Scientist: The target is Excinuclease ABC subunit B from Rhodobacterales, possibly a single domain of it: MRPLIALLLLTAPAQAWDFTPTPICTILNDTPDLSVRVTYDPAQPEPYAITLTRPEPWPVADTFGLRFDGSAGLTIGTGRHQLSPDRRTLTVSDTGFGNVLDGLAFNGMATALAGDTAIPFDLTGARPAVEAFRACGEVPSA

The starting nanobody, numbered sequentially along its chain, is: QVQLVETGGGLVQPGGSLRLSCTASGFTGIIKKMTWYRQAPGKQRELVAVIYFDRHWWNYTDSVRGRFTISRDNTKNMVYLQMNSLKPEDTAVYYCNVNDTDSWGQGTQVTVSS

Structure prediction before any mutation:
Amino acid sequence: MRPLIALLLLTAPAQAWDFTPTPICTILNDTPDLSVRVTYDPAQPEPYAITLTRPEPWPVADTFGLRFDGSAGLTIGTGRHQLSPDRRTLTVSDTGFGNVLDGLAFNGMATALAGDTAIPFDLTGARPAVEAFRACGEVPSA
Amino acid sequence: QVQLVETGGGLVQPGGSLRLSCTASGFTGIIKKMTWYRQAPGKQRELVAVIYFDRHWWNYTDSVRGRFTISRDNTKNMVYLQMNSLKPEDTAVYYCNVNDTDSWGQGTQVTVSS
């Protein structure tokens, strides 16, 4: 009798980052700790937006930041973030997202920063979604 | 040619605050960004913060995150650096720049000392 050796195929985790062109160009990532959306809606005066939703309320803070760690690391900030009434969704809208998109595309980890709250999220697999997003908007950088 | 004037420096105790101002005059193009740099004696000039004129996201060096805030006056060619929770390591001459040109002002000295 020949012993059967079961070959265990180790598969990489499924990519958590996705892109959808409808109803508007959207990058999305969902984990139990954080849901991220990046959108382009040309009907809005500030057509780019990022939304970050978590199960715990965001603190009220004067600034919101994203620290990107990786081969093209950068730290970006804004004072224009807004919180939903229950404070679980943080939204930043703007006329330009070049530094956000570069941060997402070229790094391995991001950290959302508000007050003393720091929420890391994995960027593995984000680059194809960012590339599709840029193409969907047809020259979305301005 | 562009002229840059930095003001608002001074001597402050650790934990204190200062607000720097930068005025740009004599430029003939579209301002795309303004940058604060700092230089301590014997060190290379380093980037502190960048404000872009086509968006409201700004860039920081990580060592000042949460302590420094860059802003601009939409009605003037002025940029501000609000510096809170100052540390001795923030001691430097602070310079502003427009569009990463080779034009520099005299800067403004910030000294954080107990």

No binder here has been made or tested; all structures and binding effects are predictions.

Scientist: Does D54->H, in the binder's CDR2, hurt or help binding?

Colleague: It is predicted to hurt badly. D54 makes a backbone hydrogen bond to target T95, whereas the mutant has no reliable docked position. Histidine keeps that backbone, so the added bulk or lost negative charge may be responsible.

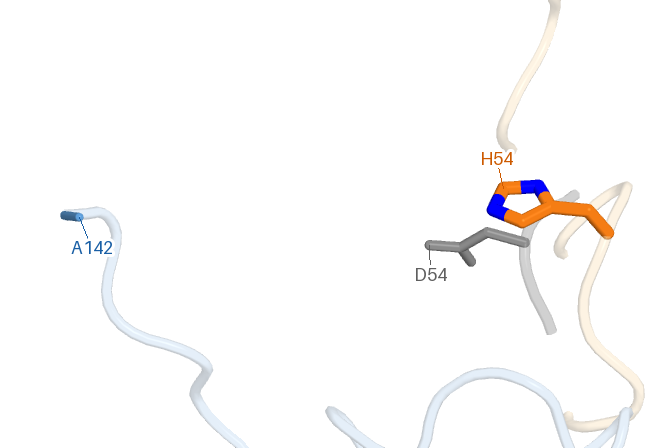
D54->H near target A142, with the old side chain gray, the new one orange and target residues blue. Dashes in these pictures mark polar contacts in a single prediction; the text follows the consensus of the predictions, so the two can differ.

Scientist: Does R55->K, next along the loop, improve binding?

Colleague: No, predicted binding is far worse. R55 rests against target G96, but with lysine no convincing complex forms. Both are long and positive, and that contact doesn't explain the difference.

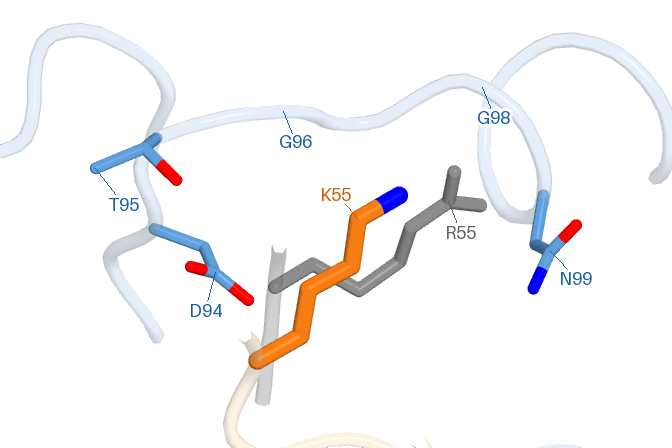
R55->K with target D94, T95, G96, G98 and N99.

Scientist: What affinity change is expected for R55->G?

Colleague: An increase, making this the current lead. Where arginine leans on target G96, glycine only grazes D94, T95 and G96. Elsewhere, binder Y52 gains packing on target G98 and a hydrogen bond to target D102, which also forms a salt bridge with binder K33. Binder W57 gives up its backbone hydrogen bond to D94, and W58 leaves target G79. Glycine's flexibility may let the loop settle better.

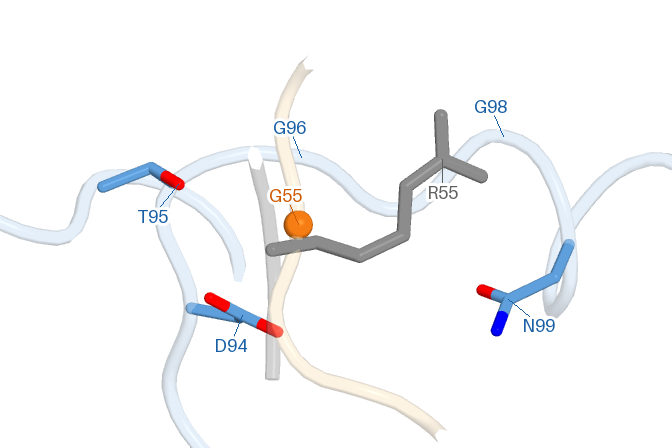
R55->G beside target D94, T95, G96, G98 and N99.

Scientist: Which way does affinity move with Y52->H, also in CDR2?

Colleague: Sharply downward, in the prediction. Y52 lies against target G98 and N99 and hydrogen-bonds to D102, while the mutant finds no dependable placement. Histidine's smaller, more polar ring probably covers that surface poorly.

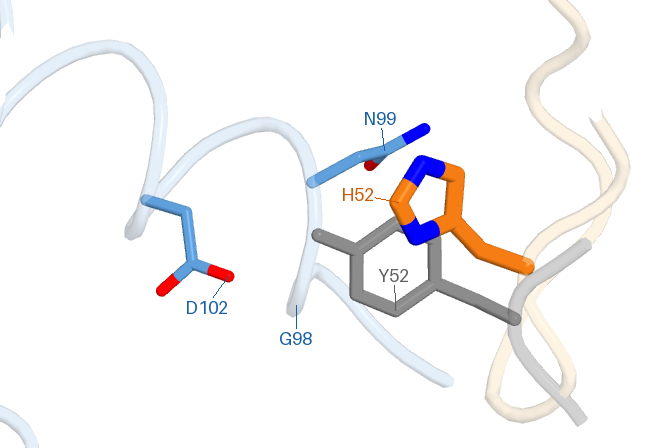
Y52->H with target G98, N99 and D102.

Scientist: What would you expect G55->Y to do to binding?

Colleague: Probably weaken it greatly. G55 just brushes target D94, T95 and G96, and with tyrosine the binding arrangement becomes uncertain. A bulky ring may disturb a loop shape that glycine allows.

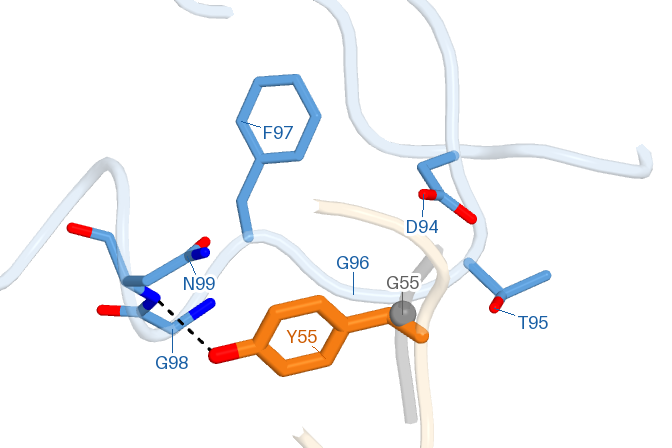
G55->Y alongside target residues D94 through N99.

Scientist: Say whether D54->N hurts or helps.

Colleague: It hurts predicted binding severely. In the current lead, D54 sits against target G96; the asparagine mutant has no trustworthy fit. The two side chains are nearly the same shape, which suggests that the negative charge matters, although the contacts show no charged partner.

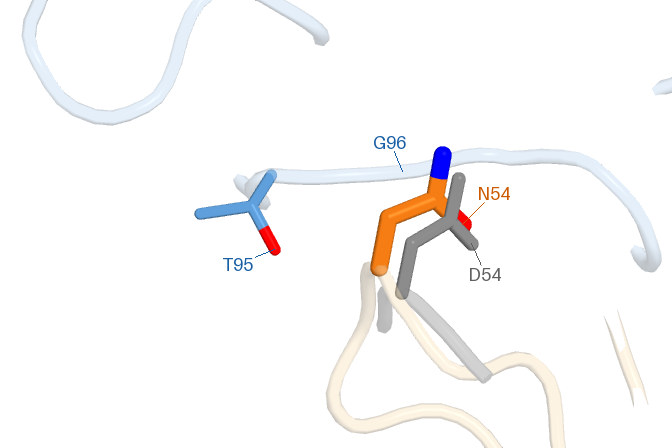
D54->N near target T95 and G96.

Scientist: Is binding improved by Y52->N?

Colleague: No, it is modelled as much worse. Tyrosine's contacts with target G98, N99 and D102 give way to an unresolved binding position. Asparagine can form hydrogen bonds, but presumably lacks the reach and broad surface needed here.

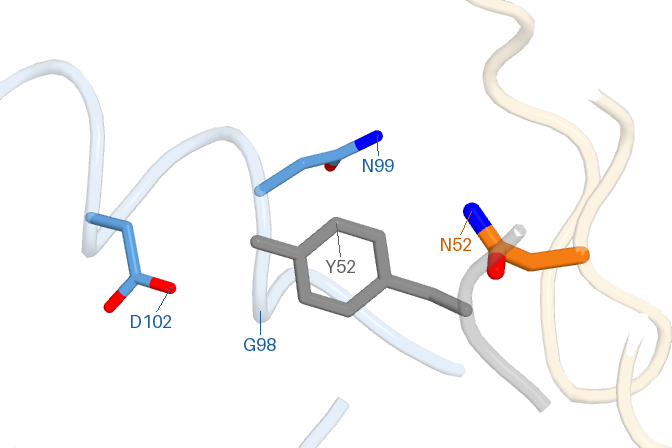
Y52->N with target G98, N99 and D102.

Scientist: What is the expected affinity change for H56->K, in CDR2?

Colleague: A decrease. H56 packs against target R80 and D94, bonding to D94 through both backbone and side chain. Lysine keeps the packing and backbone bond, but loses the side-chain bond and brings a positive charge close to R80, a likely source of repulsion. The binder shifts, with Y52 losing target G98 and D102, and K33 losing its salt bridge.

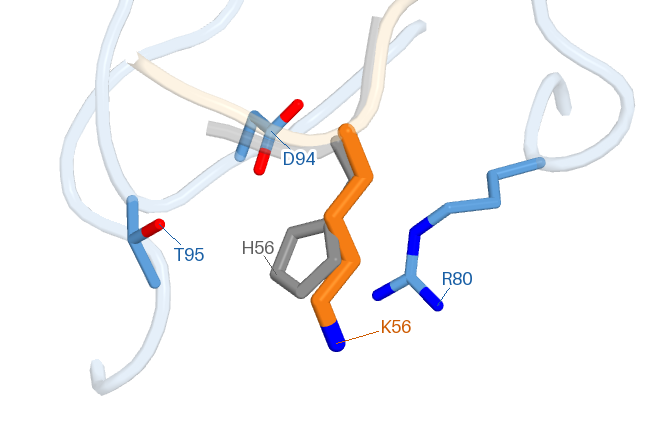
H56->K with target R80, D94 and T95.

Scientist: In which direction does Y52->P take affinity?

Colleague: Far downward, as computed. Proline only skims target N99 and loses tyrosine's contacts with G98 and D102. The binder's K33 salt bridge also goes, and its W57 trades packing on N99 for a backbone hydrogen bond there. That seems poor compensation for the missing aromatic ring.

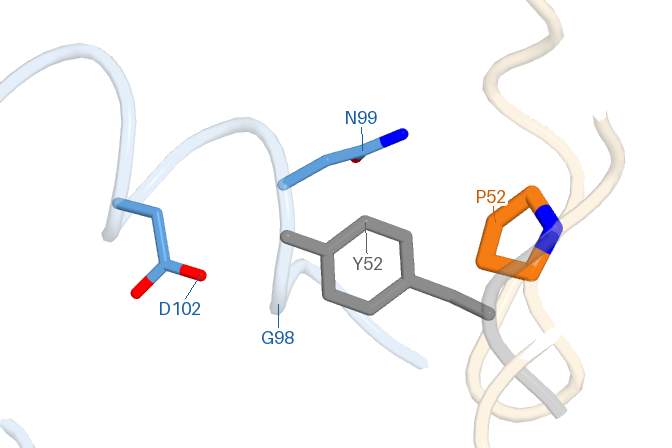
Y52->P beside target G98, N99 and D102.

Scientist: What should Y52->F do to the strength of binding?

Colleague: Probably strengthen it greatly, so this becomes the current lead, keeping G55. Removing the hydroxyl ends the hydrogen bond to target D102, and the binder shifts. The ring leaves G98, stays against N99 and now meets L74 and I76 on a target strand. Binder W57 gains a hydrogen bond to D94 but leaves target F64 and L66, binder N59 settles against target T75, and K33 loses its salt bridge. A fully nonpolar ring likely suits leucine and isoleucine well enough to outweigh those losses.

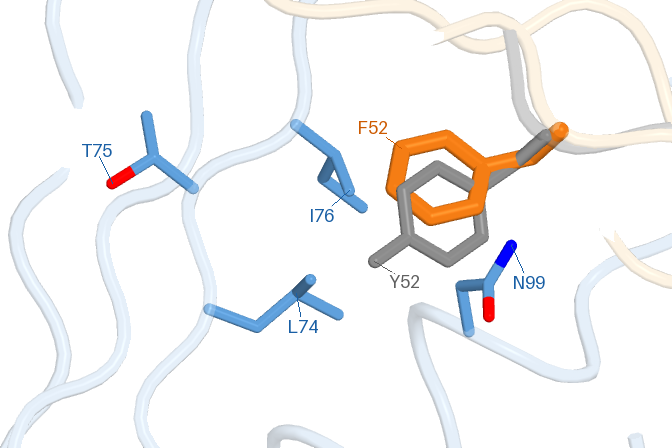
Y52->F with target L74, T75, I76 and N99, the old binder laid onto the new pose.

Scientist: Does W57->N, in CDR2, help or hurt?

Colleague: It is predicted to hurt a great deal. W57 nestles among target I76, G77, T78, V92, F97 and V100 and hydrogen-bonds to D94. With asparagine there is no credible docking, probably because a small polar group cannot fill this largely hydrophobic site.

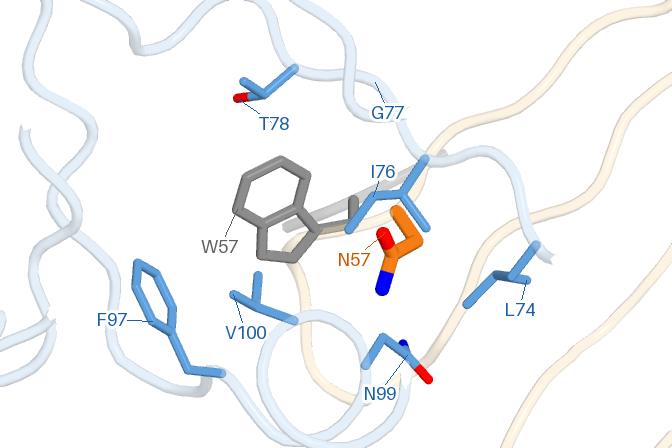
W57->N, laid onto the earlier design's pose, with target L74, I76, G77, T78, F97, N99 and V100.

Scientist: Does F52->I improve binding?

Colleague: No, the prediction is far worse. F52 covers target L74, I76 and N99, but isoleucine leaves the binder without a well-defined position. Being hydrophobic is apparently not enough; a branched chain lacks the ring's flat face and reach.

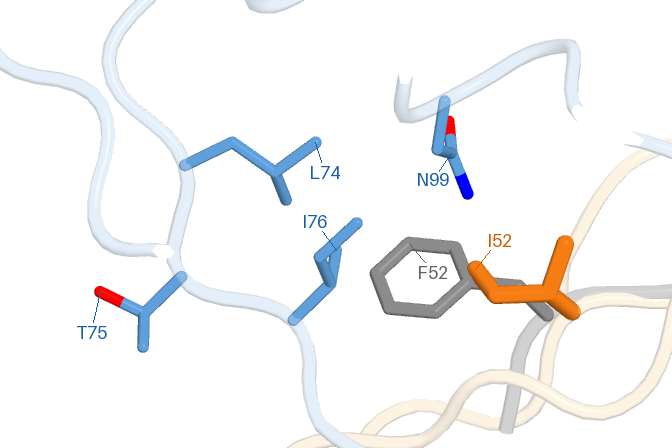
F52->I with target L74, T75, I76 and N99.

Scientist: What change in affinity do you expect from W57->Y?

Colleague: A large decrease. Although tyrosine is aromatic, the mutant yields no reliable complex. Its single ring probably cannot reproduce both tryptophan's broad packing, from target I76 to V100, and the hydrogen bond to D94.

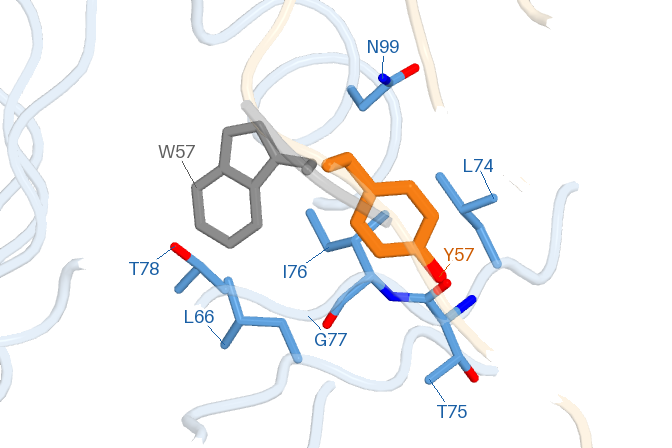
W57->Y, laid onto the earlier design's pose, with target L66, L74, T75, I76, G77, T78 and N99.

Scientist: Which way does affinity move with G55->Y, now that the current lead carries F52?

Colleague: Steeply downward in the model. Tyrosine presses on target G96, which glycine hardly touches, and the binder shifts. Its D54 gains a backbone hydrogen bond to T95 and its W57 picks up target F64 and N99, but F52 comes away from L74, I76 and N99. The new contacts appear to cost a more valuable set.

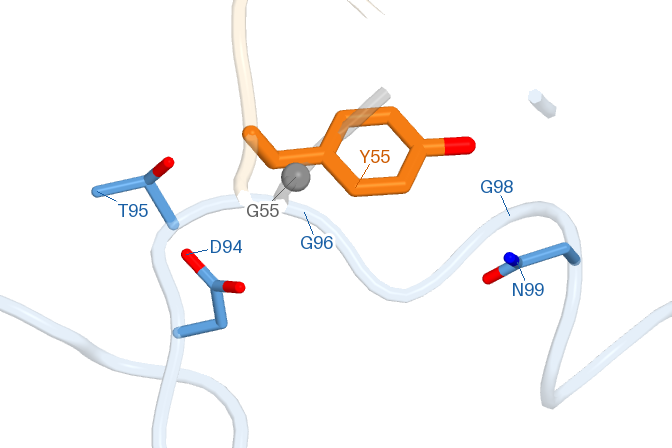
G55->Y with target D94, T95, G96, G98 and N99.

Scientist: What do you expect D54->E to do to binding?

Colleague: Probably weaken it. In the current lead, D54 packs against target G96 and hydrogen-bonds to the backbone of G98. Glutamate loses that bond and only brushes G96, G98 and N99, though binder W57 gains contact with N99. Keeping the charge may soften the loss compared with histidine or asparagine in earlier designs, but the longer chain seems to misplace the carboxylate.

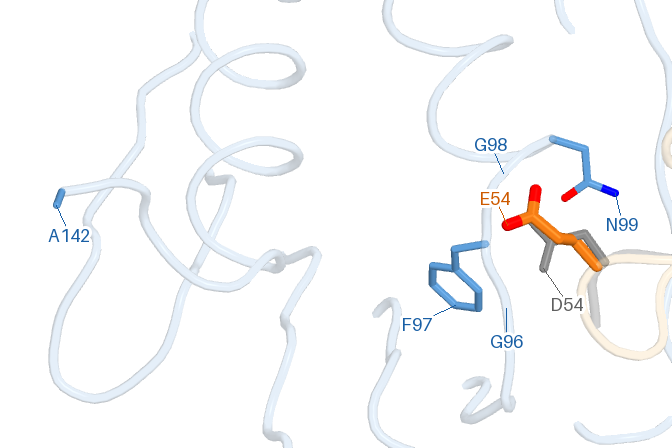
D54->E with target G96, F97, G98, N99 and A142.

Scientist: Say whether K32->Y, in the binder's CDR1, hurts or helps.

Colleague: It hurts heavily in the prediction. K32 has no lasting contact with the target, yet the mutant has no dependable binding position. The contacts don't explain this result.

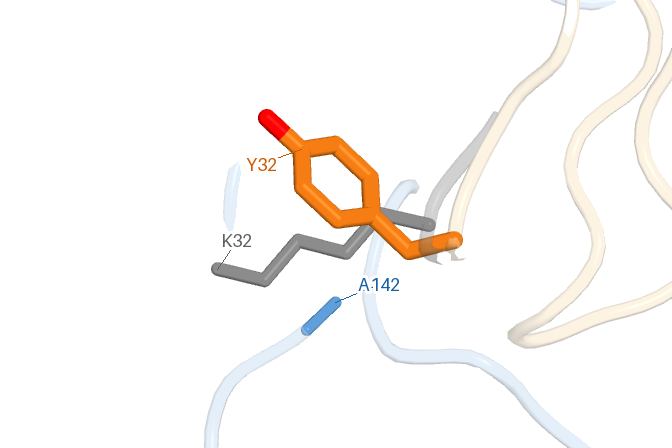
K32->Y, laid onto the earlier design's pose, with target A142.

Scientist: Which design is best overall?

Colleague: The one carrying R55->G and Y52->F, which has a confidently modelled interface and is predicted to bind far better than the start: QVQLVETGGGLVQPGGSLRLSCTASGFTGIIKKMTWYRQAPGKQRELVAVIFFDGHWWNYTDSVRGRFTISRDNTKNMVYLQMNSLKPEDTAVYYCNVNDTDSWGQGTQVTVSS

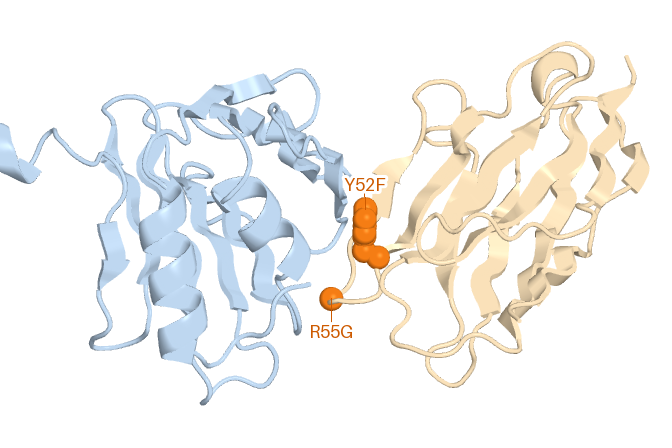
The whole final complex, with the target pale blue, the binder pale orange and side chains that differ from the start as orange spheres.

Scientist: So what does this target want from a binder?

Colleague: The predictions favor an interface carried by CDR2, with aromatic rings against the target's hydrophobic patches. At binder position 52 they favor phenylalanine, facing target L74, I76 and N99. At 57 they favor tryptophan, packed among I76, V92, F97 and V100 and bonded to D94.

Between these, they favor a short acidic aspartate at 54 to reach the target's G98 backbone, glycine at 55, and histidine at 56 to hydrogen-bond with target R80 and D94. Binder W58 pairs its backbone with target G77 and packs against T63 and T78, while binder N59 rests on T75; alternatives at those positions are untested.

The predictions disfavor smaller or nonaromatic side chains at 52 and 57, a neutral or longer one at 54, tyrosine or lysine at 55, and a positive charge at 56 beside target R80. They also favor keeping binder K32 over tyrosine, even though it makes no steady contact with the target.